An arginine near the N-terminus of the target, the delta subunit of bacterial ATP synthase, stood at one end of a helical binding site, with a hydrophobic patch and several acidic side chains nearby. The binder was a 94-residue miniprotein. All structures and changes in binding described here came from computation, not experiment.

Target: MAPSSSEVAERYSEALFDLALENGELDAVERDLLSLEKALANSEDLRRLIKSPVFDNDTKQAGLVAVLERAAASRTVLNFARLLSANGRASALPGIIAAFNRRLAKHRGRVAAEAISAKPLTDEQERDLRSRLEAAVGKTVELSTQVDPSLLGGLIVKVGSRMIDSSLRTKLNRLQQTLKEA

Starting binder: MKEYLEKILEAFKKFIKNAKEGKIDPEEEYELSKLVLKYAIKIIKELEEKDPELSKLLKKLIPAFMDYDEDRSDLIKDTDFEEDVEKLEKKIKE

The binder's second helix laid Y30 and L37 against that arginine, R11, and I41 on the target's L19, F80 and L83. Its third helix reached the target's A86, N87 and R89. Each mutant was built on the best design so far, called the reference.

The first mutant combined I41->M, in the hydrophobic patch, with D67->L, which removed a salt bridge to target R89. Predicted binding was unchanged. Methionine kept a backbone hydrogen bond to target N79 and reached A15 and L16, while leucine touched target P3. The added packing may have offset the lost charge pair.

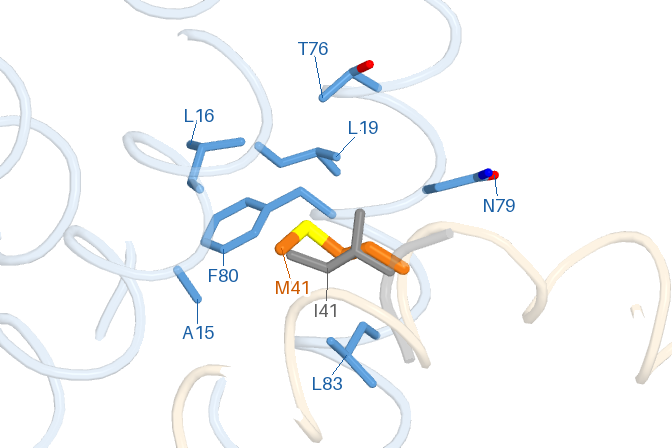
I41->M near target L16, L19, F80 and L83, with the old side chain gray, the new one orange and target residues blue. The close-ups each come from a single predicted structure, whose polar contacts are dashed; only those that persist from model to model count as bonds in the text.

P63->T replaced a proline resting on target N87, and D67->K reversed the charge facing target R89. The pair made no real difference in silico. Threonine hydrogen-bonded to N87 and lysine hardly met R89, suggesting that this salt bridge was dispensable.

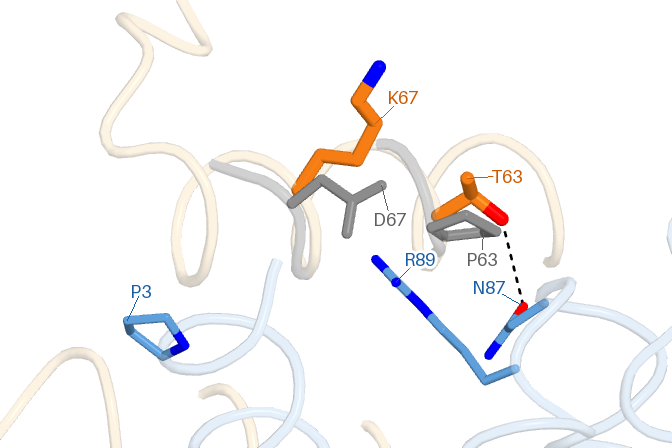
P63->T and D67->K with target P3, N87 and R89.

Next came I62->H, where isoleucine grazed target L83 and N87, and D69->W, in a loop touching target M1. Predicted affinity held steady. Histidine packed on L83 and hydrogen-bonded to N87, and tryptophan lay against target R11, without evident benefit.

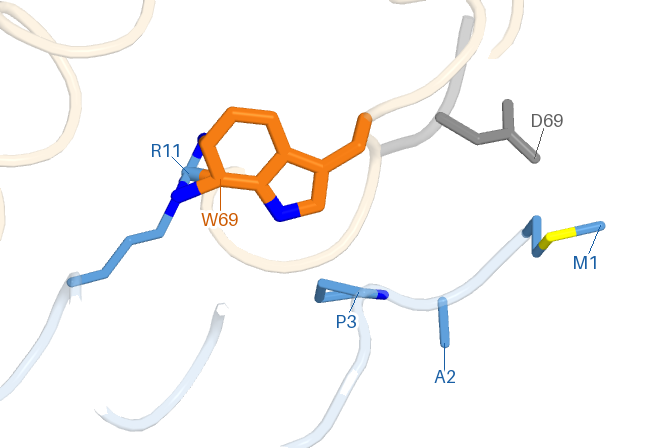
D69->W with target M1, P3 and R11.

I41->F and K42->W put aromatics at neighboring positions that both touched target L19. The result was a large predicted loss. Phenylalanine still occupied the patch and tryptophan reached target R75, but binder I44 came off target R82. Two rigid rings may have been too bulky for the helix to seat well.

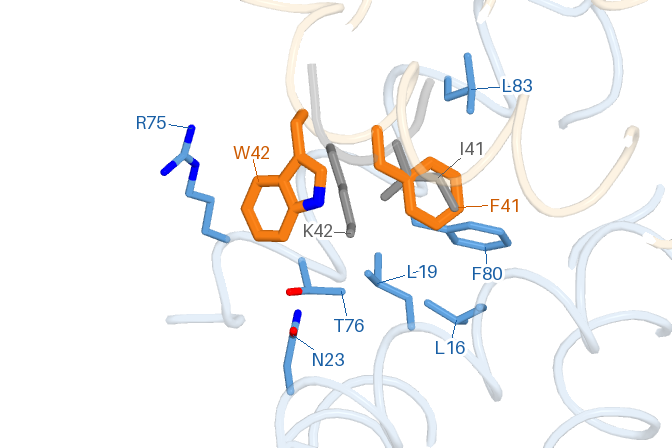
I41->F and K42->W near target L16, L19, R75 and F80.

K34->V gave up a salt bridge to target E14, while D71->Y changed a loop residue with no lasting target contact. This mutant was predicted to bind more tightly and became the reference. Valine packed against target R11, E14 and A15, whereas tyrosine found no partner. Binder E29 also paired with R11, Y30 hydrogen-bonded to the target's E10 backbone, and K38 reached target D18. A short nonpolar side chain plausibly let the helices settle together, though the two mutations were not tested separately.

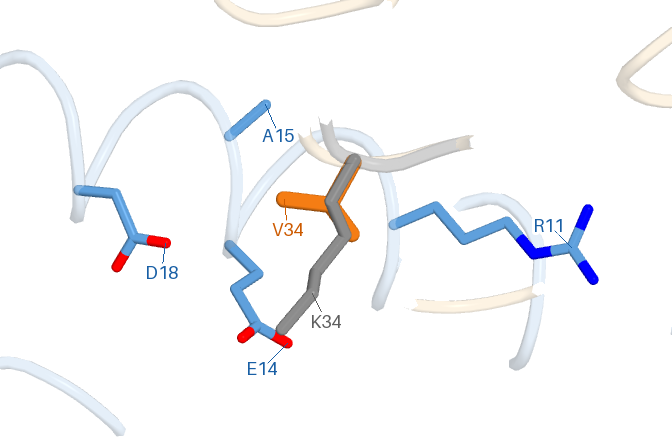
K34->V with target R11, E14, A15 and D18.

Binder K38 now lay along target D18 and L19 and formed a salt bridge with E22. K38->Q was tried with I62->S, at the fringe of target N87. Together they were predicted to weaken binding. Serine hydrogen-bonded to N87, but glutamine packed only on target A15. Losing lysine's reach and charge beside the acidic residues was the likelier cause.

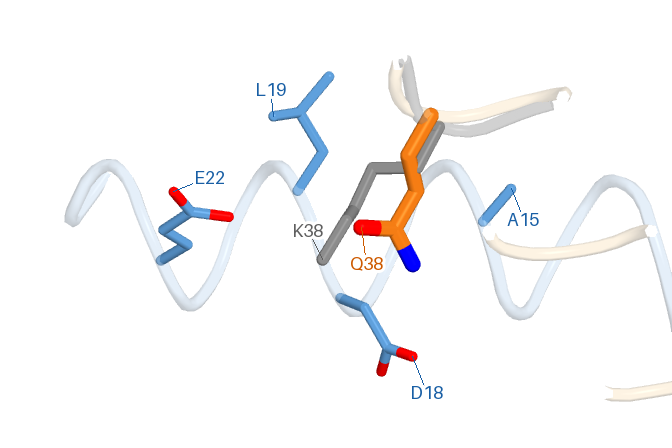
K38->Q with target A15, D18, L19 and E22.

E29->I removed a salt bridge to target R11, and K42->R altered a lysine that touched target L19 and paired with E22. Computed binding stayed level. Isoleucine made no lasting contact, while arginine kept the lysine's partners and added a hydrogen bond to target N23. Either basic residue apparently suited position 42.

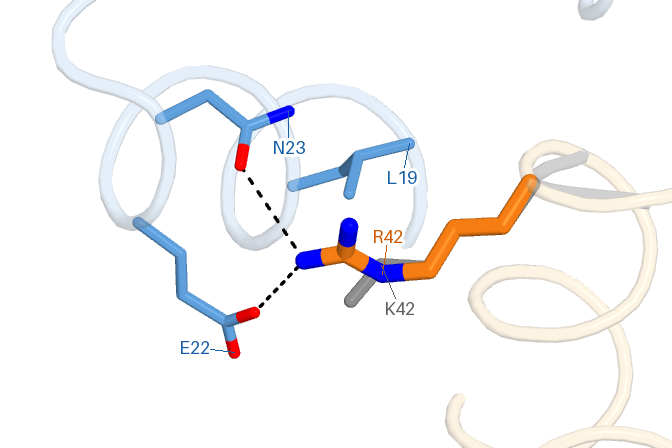
K42->R with target L19, E22 and N23.

E29->D shortened the same partner of target R11, alongside E70->R at a loop position without a stable contact. There was neither a predicted gain nor a loss. Neither new residue engaged the target, so the E29 salt bridge probably contributed little.

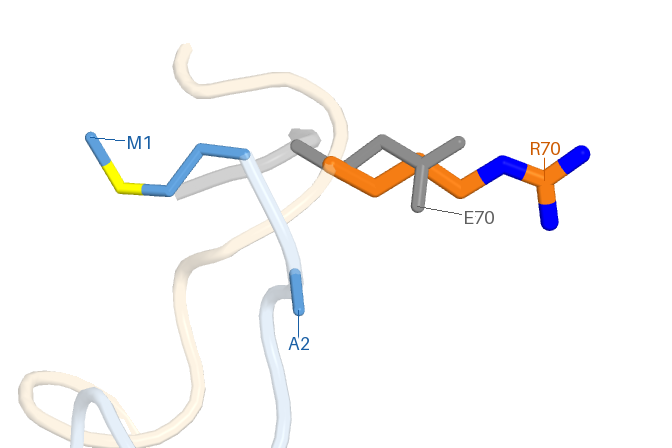
E70->R near target M1 and A2.

E70->R was then paired with I44->Y, replacing an isoleucine that lay on target N79, R82 and L83. The mutant matched the reference in silico. Tyrosine kept those contacts and extended to target A86, so this edge seemed to accommodate bulk without rewarding it.

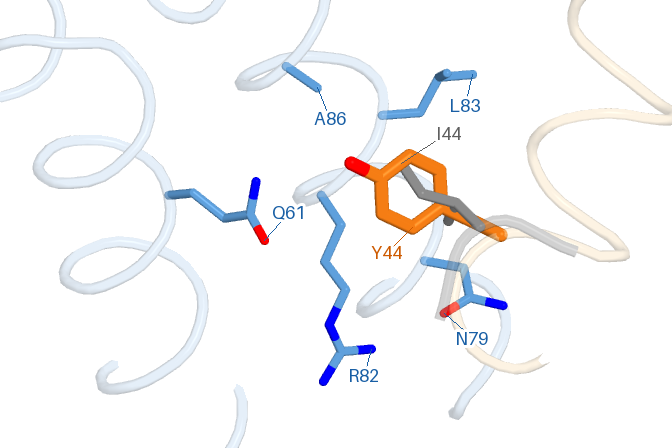
I44->Y with target N79, R82, L83 and A86.

Binder Y30 packed along target E10, R11 and E14, hydrogen-bonding to E14 and the E10 backbone. Y30->Q came with D69->G, at the loop contact with target M1. Binding was predicted to be far weaker. Glutamine hydrogen-bonded to R11 and E14 but lacked the ring's packing, and glycine lost touch with the target. Since position 69 had tolerated tryptophan, the missing tyrosine was the stronger suspect, although glycine could also have loosened the loop.

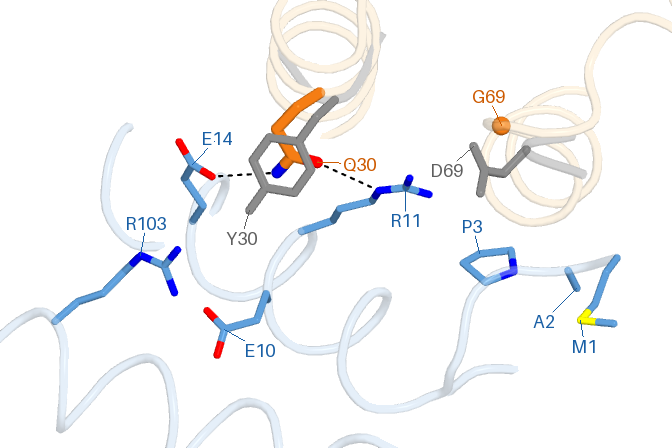
Y30->Q and D69->G with target M1, E10, R11 and E14.

V34->K restored lysine where valine had packed on target R11, E14 and A15, and P63->A replaced the proline on target N87. This mutant badly underperformed the reference in silico. Alanine only brushed N87. Lysine regained its E14 salt bridge, but the binder lost the E29 pairing with R11 and the hydrogen bonds from Y30 to target E10 and from M66 to R11. That fitted the idea that close packing at position 34 was worth more than a charge pair.

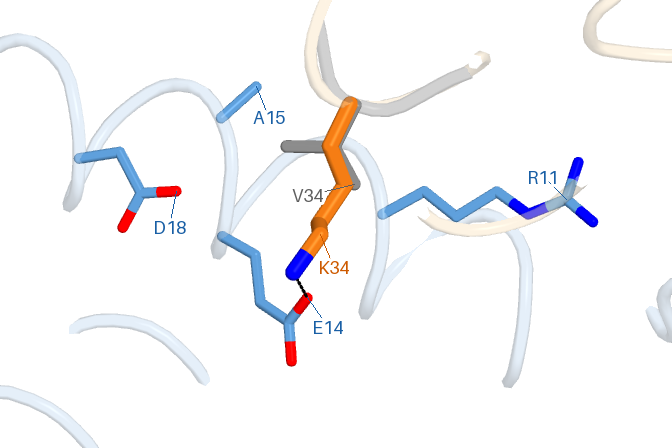
V34->K with target R11, E14, A15 and D18.

I44->Q made the contact with target N79, R82 and L83 polar, while K59->I changed a lysine resting on target A86. The prediction hardly moved. Glutamine kept only R82 and isoleucine still met A86, again suggesting a forgiving edge.

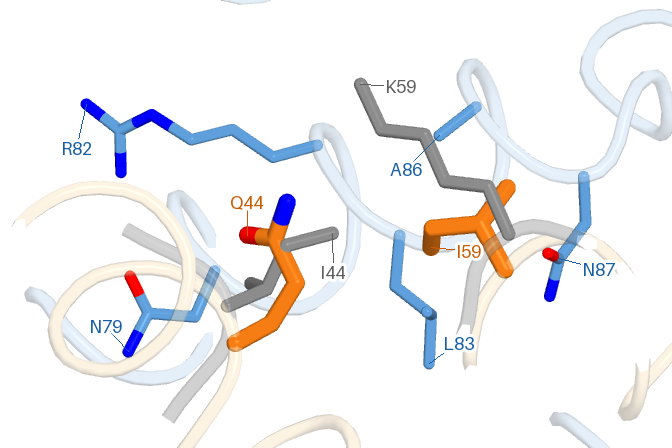
I44->Q and K59->I with target N79, R82, L83 and A86.

K38->E reversed the charge beside target D18 and E22, and I41->K introduced a charge where isoleucine sat on target L19, N79 and F80. A large predicted loss followed, and the complex could not be modelled reliably. With no trustworthy contacts to inspect, repulsion between acids and burial of a lysine were both plausible causes.

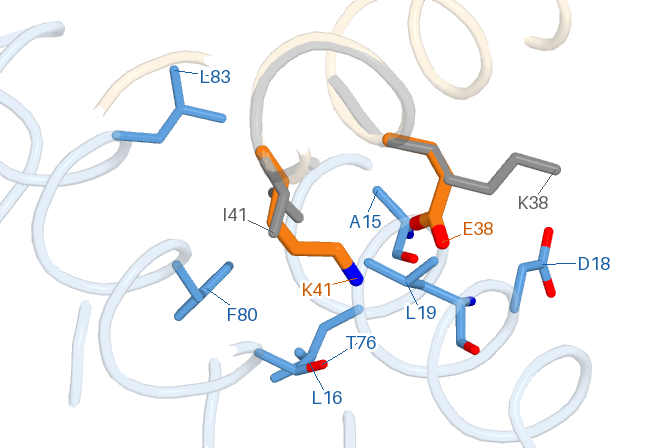
K38->E and I41->K laid onto the reference pose, near target D18, L19, F80 and L83.

P63->K replaced the proline on target N87, and M66->D replaced a methionine whose contact was a backbone hydrogen bond with target R11. The pair produced a predicted gain and was carried forward as the reference. Aspartate formed salt bridges with target R11 and R89, hydrogen-bonded to and packed on Y12, and made a backbone hydrogen bond with R89. Lysine merely skimmed target A86 and N87. A carboxylate between two arginines was the likely benefit, though removing a helical proline might have helped.

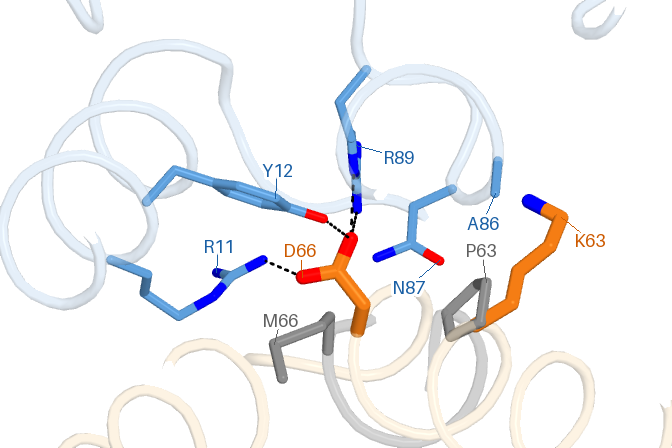
P63->K and M66->D with target R11, Y12, N87 and R89.

S33->A removed a hydrogen bond to target R11, and E70->D shortened an acid that now lay against target E7. Predicted binding was about the same. Alanine scarcely touched R11 and aspartate remained near E7's like charge. Binder D66 added a backbone hydrogen bond to R11, perhaps compensating.

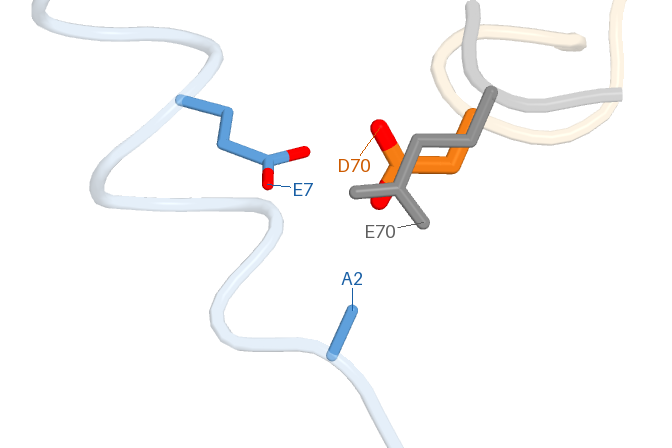
E70->D with target A2 and E7.

Y71->I changed a tyrosine that had come to rest on target M1, while K87->E altered a binder residue with no stable target contact. The mutant performed like the reference in silico. Neither replacement held on to the target, suggesting that the ring at 71 mattered little.

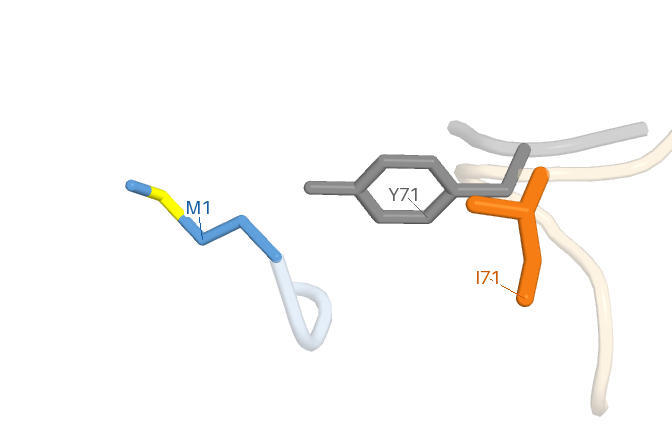
Y71->I near target M1.

The best design overall carried K34->V, P63->K, M66->D and D71->Y. It was predicted to bind far more tightly than the start, with a confidently modelled interface.

Final binder: MKEYLEKILEAFKKFIKNAKEGKIDPEEEYELSVLVLKYAIKIIKELEEKDPELSKLLKKLIKAFDDYDEYRSDLIKDTDFEEDVEKLEKKIKE

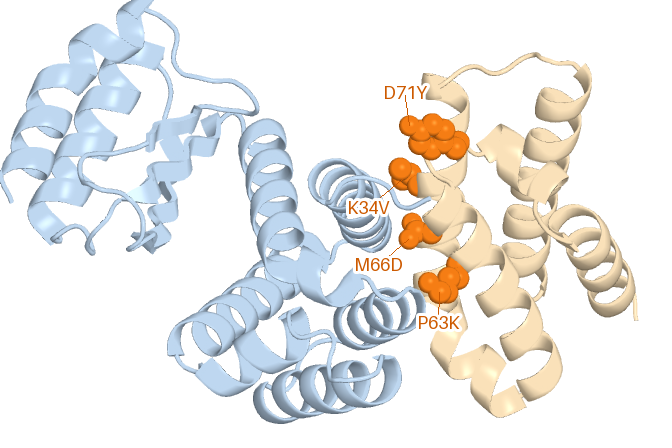
The final complex, with the target pale blue, the binder pale orange and the mutated side chains as orange spheres.

The predictions favored a binder that surrounded target R11, with a tyrosine at 30, a compact nonpolar residue at 34 and an aspartate at 66 linking R11, Y12 and R89. Farther along, they favored isoleucine or methionine at 41 on the target's hydrophobic patch, with lysine at 38 and lysine or arginine at 42 facing target E22. Binder L37 and A40 also packed on the patch but were never varied. Positions 29, 44, 59, 67, 70 and 71 tolerated change, and extra hydrogen bonds to target N87 brought no evident gain. Because mutations came in pairs, individual contributions remained inferences, but the predictions argued against losing the ring at 30, lysine at 34, a neutral or acidic residue at 38, a charge at 41, and aromatics at 41 and 42 together.